Substitutions in a nanobody modelled against gas vesicle protein K

The nanobody covered a helical surface of bacterial gas vesicle protein K, where exposed isoleucine, leucine and methionine side chains lay among charged residues, many of them acidic. The binding verdicts below came from predicted structures, so poses and outcomes alike were computed, not measured.

Target sequence: MQRAARPPRWNADPEEVRRAVLKLVLTLVELIRQLLERQAIRRMEAGTLTDDETESVGLALMRLHETIQDLARDFDISPDELNLDLGPAGKLM

Starting nanobody: QVQLQESGGGLVQAGGSLRLSCAASGSTFRFAWITWYRQAPGKQREWVATMTFTGTKYYASSVEGRFTLSRDNAKNTVYLQMNSLKPEDTAVYYCNLARGSNAYWGQGTQVTVSS

Structure prediction before any mutation:
């Protein structure tokens, strides 16, 4: 019985699962930040933002970027691990 | 106090090139959102290009492929390289810097493209 130990589970290490979940969440937040940035650029090109709105959007995106960097640092996740390439997939969204 | 100075404008024949500069004093372009606008007489100001605080670059569809942003952090200067210029690119070009809760504008530099 003991010699037939359970096969290793793909996610049996709780700390490894926790880190993977944290990385996934931060990656999704970074994706959302990049999509908001692209939307802001589209609105700037269309001329649909006032000067006050443009300043507010720029500030919000900067603060979101700083928050993501702070959270990654707090969990010892390199910023490079969060770098998403939206390429053709980003354009399809 | 932050001050922006644009330079590099002038008269050029269609198909030619110019490089605009935007130099900042009193602040750095690091972690700044930098945008070029242009305005022709009697027209609304038009967005041209933006470099975000991460260095990602965006261009208006009318200039993409012809205009290129770059920066030199040591000189505190952003450049707009303008190639294959067309008469419709004729305008006063303005540099805008957004950092923190403040936005700053330069005085503008005239670009004139003759046919």

Numbering runs sequentially along each chain, without an antibody scheme. Initially, the binder's CDR1 and CDR2 loops met target E37, R38, I41, L61, M62 and H65, while CDR3 reached target E55. In the framework, R45 formed a salt bridge with target D51, W47 lay against target I41, M44 and E45, and S61 hydrogen-bonded to target E45. Each round made substitutions in the binder's parent sequence, meaning the best design so far.

The first round tried F53->D/G100->F. In CDR2, F53 had rested on target L61, M62 and H65, while G100 in CDR3 only grazed target L59 and M62. The predicted outcome was a gain in binding, and the pair became part of the parent sequence. F100 packed against target L59, and binder W33 added target E37 and I41. D53 kept target M62 but sat near the like charge of target E37. Covering an exposed leucine with a ring plausibly helped, though neither substitution was tested alone.

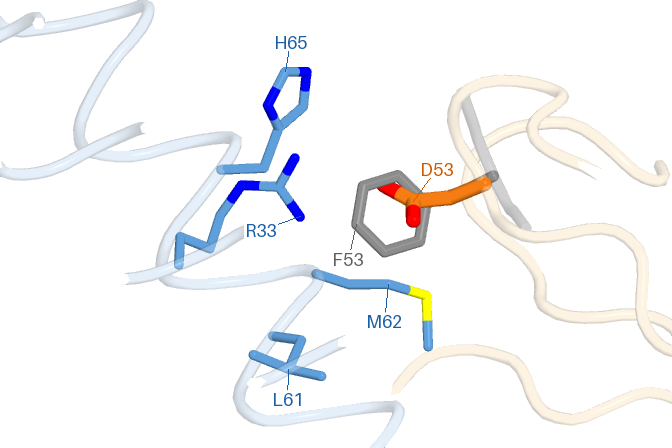
F53->D beside target R33, L61, M62 and H65, with the old side chain gray, the new one orange and target residues blue. Dashes in these pictures mark polar contacts in a single prediction; the text counts only contacts that most of the models share.

Round two combined D53->F/A98->N, at positions that both touched target M62, A98 only lightly. The parent sequence was predicted to be by far the better binder. The variant had no reliable pose, leaving it unclear whether losing the aspartate or adding a polar group at 98 was responsible.

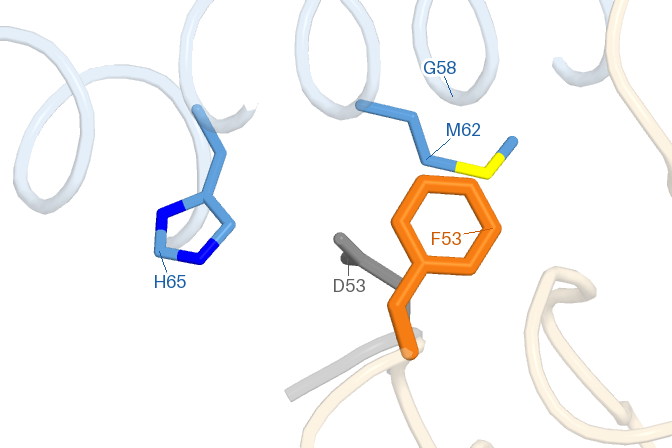
D53->F laid onto the parent's pose, with target G58, M62 and H65.

Round three made W33->F in CDR1, where tryptophan spanned target E37, I41, G58, L61 and M62. The variant was predicted to lose affinity. F33 retained only target L61, although binder W105 picked up target D51. The smaller ring apparently could not bridge the patch.

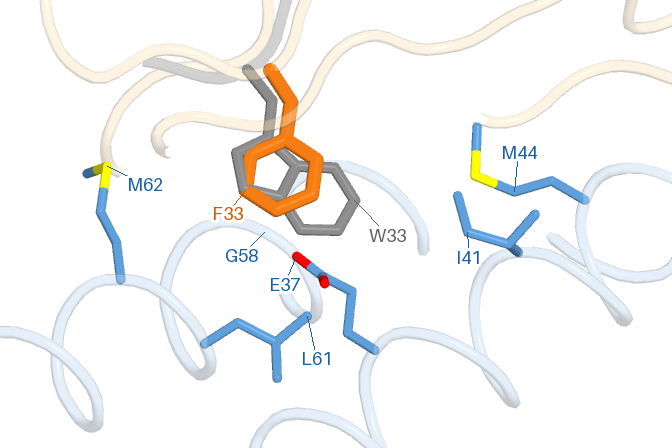
W33->F with target E37, I41, M44, G58, L61 and M62.

Round four tried Y58->L/S101->A. Y58 in CDR2 had hydrogen-bonded to target E37 and packed against target E37, R38 and I41, while S101 brushed target L59. With these substitutions, the modelled binding was much looser. No dependable pose emerged. Leucine lacks both the ring and the hydrogen-bond donor, a likely cost, though S101->A may have contributed.

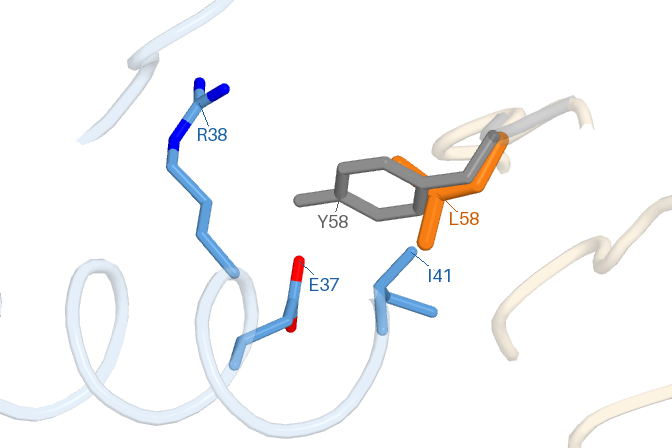
Y58->L laid onto the parent's pose, with target E37, R38 and I41.

Round five paired A32->S/T56->V, whose original residues skimmed target M62 and E37, respectively. Carrying both, the binder was expected to bind about as well as the parent sequence, which was kept. The contacts stayed marginal, suggesting that these small side chains bore little of the interface.

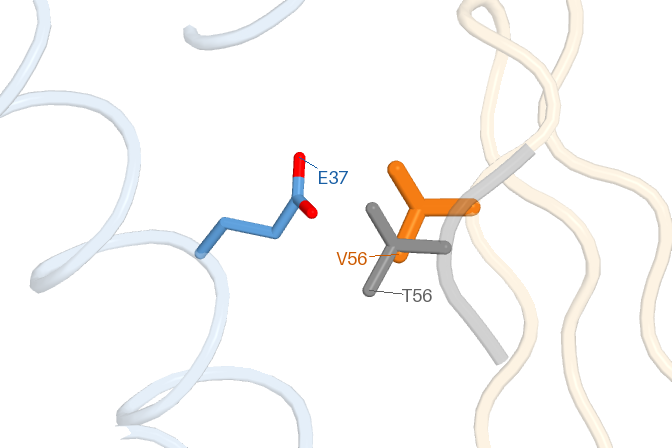
T56->V beside target E37.

Round six tried A32->G/R99->G. A32 grazed target M62, and R99 in CDR3 had no lasting target contact. Predicted engagement with the target strengthened greatly, making this the new parent sequence. G32 still grazed target M62, while the G99 backbone hydrogen-bonded to target E55. Binder R30 gained a salt bridge to target E66, and D53 no longer lay close to target E37. The glycines may have let the loops settle better, but their shares could not be separated.

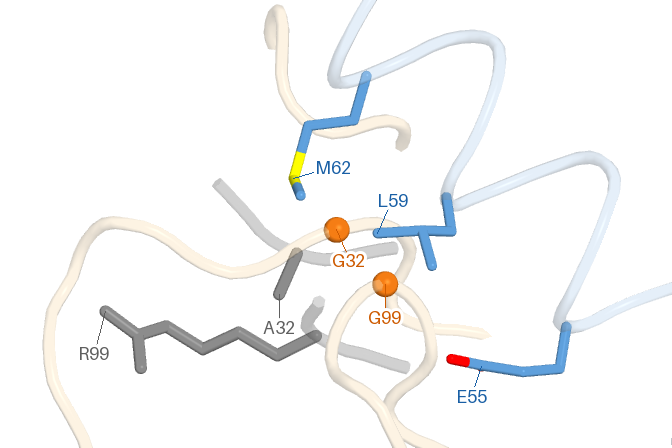
R99->G and A32->G with target E55, L59 and M62.

Round seven made T54->Y/N102->A. Binder T54 had leaned on target H65, and N102 had brushed target E55. Against the parent sequence, the computed result was a loss in binding. Y54 still met only target H65, and A102 had no stable contact. Binder T52 lost target E37, and G99 lost its hydrogen bond, suggesting that both loops had shifted.

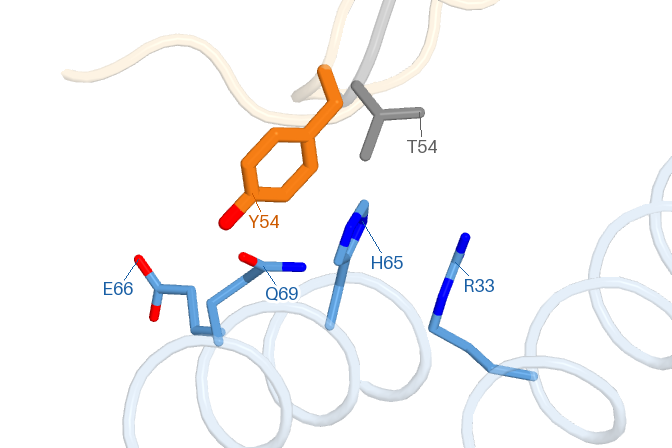
T54->Y with target R33, H65, E66 and Q69.

Round eight tried F31->L/Y58->D. F31 lightly touched target M62, while Y58 held target E37, R38 and I41. The parent sequence was predicted to outbind this variant by a wide margin. L31 lost contact, and D58 kept only target I41. Binder T52 gained a hydrogen bond to target E37, but T50 lost target I41 and S61 lost its bonds to target E45. Swapping an aromatic donor for a short acid near a glutamate was the likelier cause.

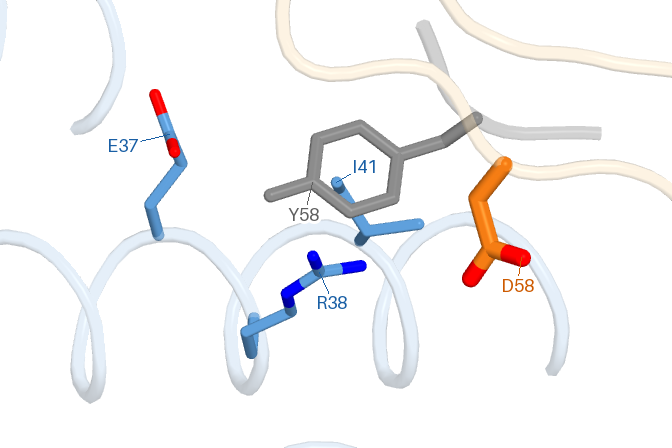
Y58->D with target E37, R38 and I41.

Round nine combined D53->N/T54->V, at binder positions resting on target M62 and H65, respectively. The variant was expected to give up affinity. Both contacts survived, but the salt bridge from binder R30 to target E66 disappeared. These replacements preserve shape while removing a charge and a hydroxyl, so polar chemistry may have mattered here.

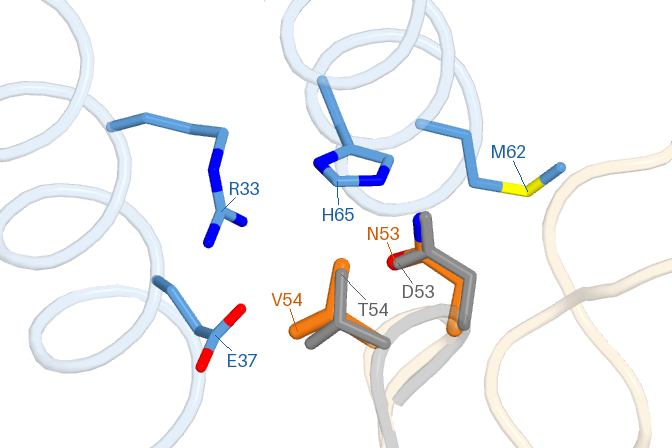
D53->N and T54->V with target R33, E37, M62 and H65.

Round ten applied W33->F to the current parent sequence, whose tryptophan touched target E37, I41, M44, G58 and L61. The model had this variant binding more loosely. F33 reached target G58, L61 and M62 but left the helix carrying target E37, I41 and M44, again suggesting that ring size mattered.

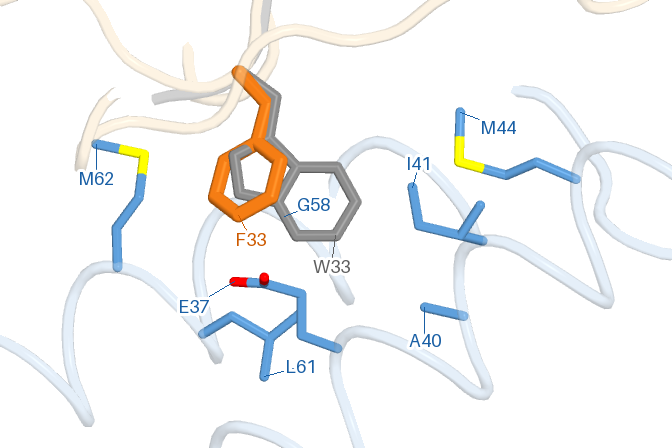
W33->F with target E37, A40, I41, M44, G58, L61 and M62.

Round eleven made N102->G, where the CDR3 asparagine only skimmed target E55. So changed, the nanobody was predicted to be a stronger binder, and it became the parent sequence. G102 also just skimmed target E55, and G99 lost its hydrogen bond, but F100 now packed against target L59, M62 and R63. The benefit seemed indirect, with a more pliable loop seating the neighboring ring.

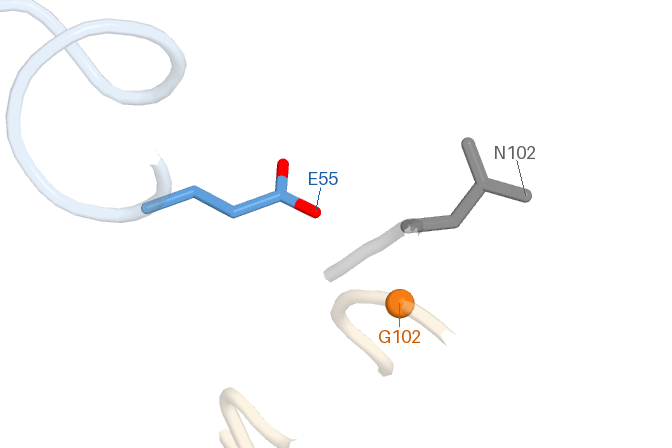
N102->G beside target E55.

Round twelve tried Y58->W, replacing the tyrosine that lay across target E37, R38 and I41. Predicted engagement held roughly steady, so the parent sequence stayed. W58 reproduced that packing and the hydrogen bond to target E37. Tryptophan likewise combines a ring with a donor, which probably explained the tolerance.

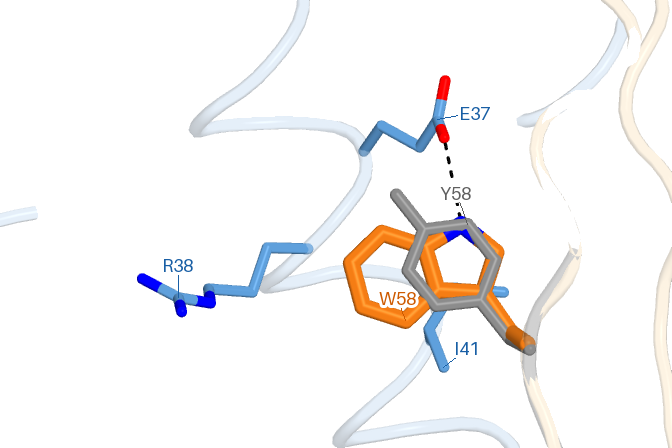
Y58->W with target E37, R38 and I41.

Round thirteen made D53->T. The aspartate touched target M62 and, in this parent sequence, again lay near target E37. The predicted outcome was a large loss in binding. T53 kept target M62, but W33 lost it, and F100 lost target L59 and R63. Removing an apparent charge clash therefore did not help. Aspartate may have supported the loop's shape, although its direct contacts did not explain its importance.

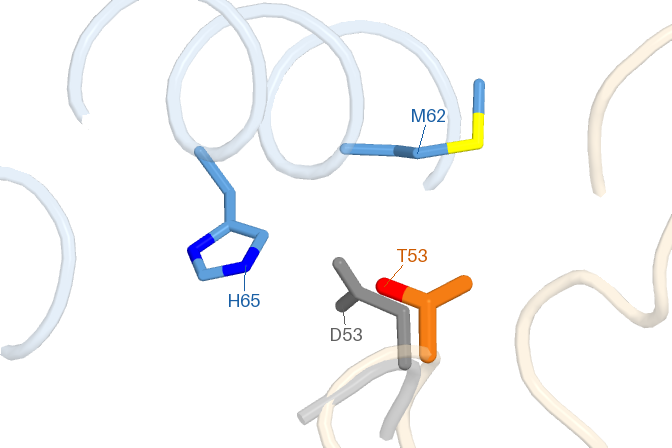
D53->T with target M62 and H65.

Round fourteen paired D53->A/T56->F. D53 rested on target M62, and T56 grazed target E37. The parent sequence came out far ahead in predicted binding. A53 scarcely reached target M62, while F56 found target Q34. W33 traded target E37 and M62 for target A40, M44 and V57, and F100 lost target L59. The pose apparently slid, through either substitution or both.

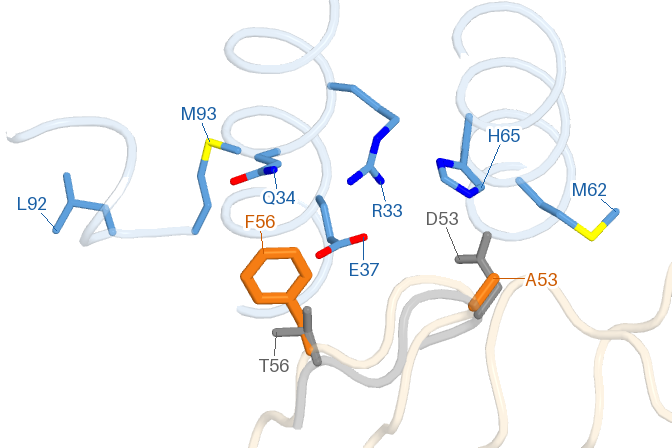
T56->F and D53->A with target R33, Q34, E37, M62 and H65.

Round fifteen tried T50->R/G99->A. T50 in CDR2 sat against target I41, while G99 brushed target L59 and M62. The variant was predicted to lose much of its affinity. Its pose was too uncertain to interpret. A long, charged arginine may have fitted poorly against isoleucine, or alanine may have restricted CDR3.

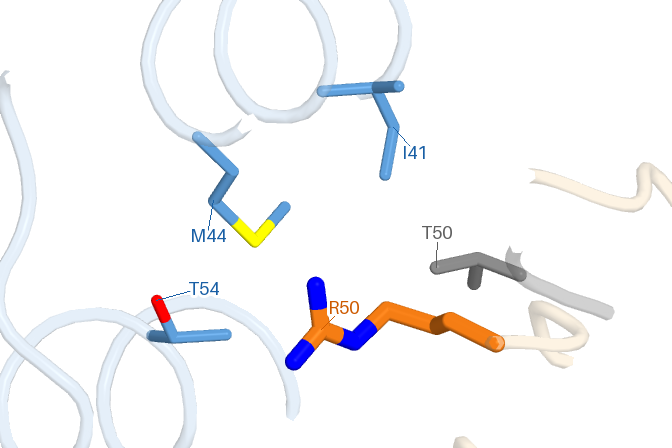
T50->R with target I41, M44 and T54.

Round sixteen combined T54->D/A103->K. Binder T54 touched target H65, while A103 in CDR3 packed against target E55 and hydrogen-bonded to it through the backbone. Modelled binding was far looser for this pair. D54 and K103 kept their packing partners, but the backbone bond vanished without a salt bridge replacing it, and F100 lost target L59 and R63. Lysine's bulk may have displaced CDR3, though D54 could share responsibility.

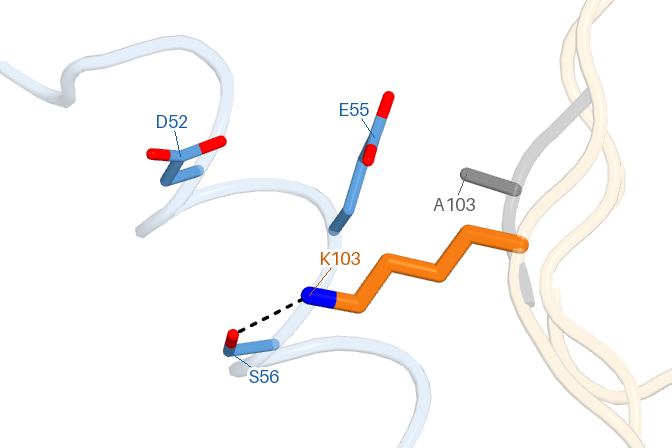
A103->K with target D52, E55 and S56.

Round seventeen made F100->Y, where phenylalanine covered target L59, M62 and R63. With tyrosine, the binder was expected to be little different from the parent sequence, which was retained. Y100 preserved those contacts and added packing and a hydrogen bond with target E66. That bond perhaps only repaid the cost of taking the hydroxyl out of water.

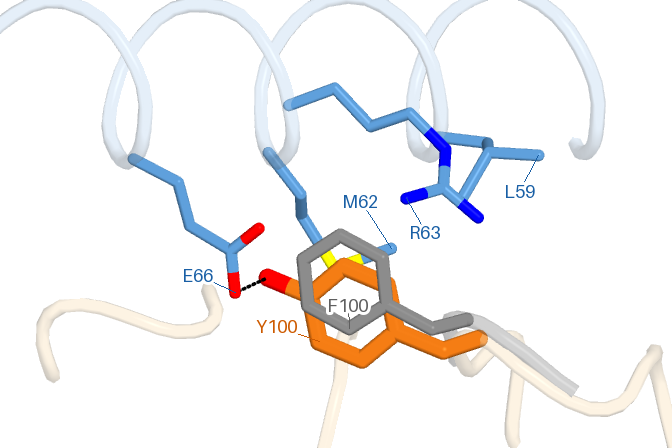
F100->Y with target L59, M62, R63 and E66.

The best design overall was the parent sequence from round eleven, carrying A32->G/F53->D/R99->G/G100->F/N102->G. It had a confidently modelled interface and was predicted to bind far better than the starting nanobody.

Final nanobody: QVQLQESGGGLVQAGGSLRLSCAASGSTFRFGWITWYRQAPGKQREWVATMTDTGTKYYASSVEGRFTLSRDNAKNTVYLQMNSLKPEDTAVYYCNLAGFSGAYWGQGTQVTVSS

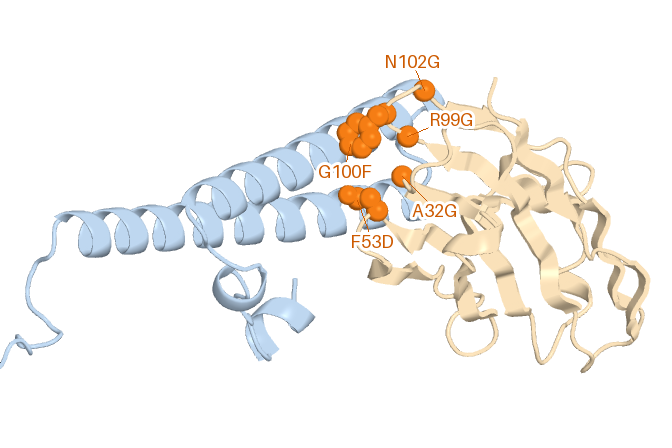
The whole final complex, with the target pale blue, the binder pale orange and side chains differing from the start as orange spheres.

On this target, the predictions favored aromatic side chains at three binder positions: tryptophan at 33 spanning target I41, L61 and M62, tyrosine or tryptophan at 58 donating a hydrogen bond to target E37, and phenylalanine or tyrosine at 100 covering target L59, M62 and R63. They also favored aspartate at 53, despite the nearby glutamate, and glycine at 102, along with glycines at 32 and 99 as a pair. Framework R45, W47 and S61, never varied, held the stretch from target I41 to D51.

The predictions argued against shrinking W33 or replacing D53. Variants that removed the ring at 58, replaced binder T54, or put long basic residues at 50 or 103 also fared worse, although each carried a second substitution. Overall, the models preferred well-seated rings with small residues around them, and an extra hydrogen bond or better-matched charge did not by itself improve predicted binding.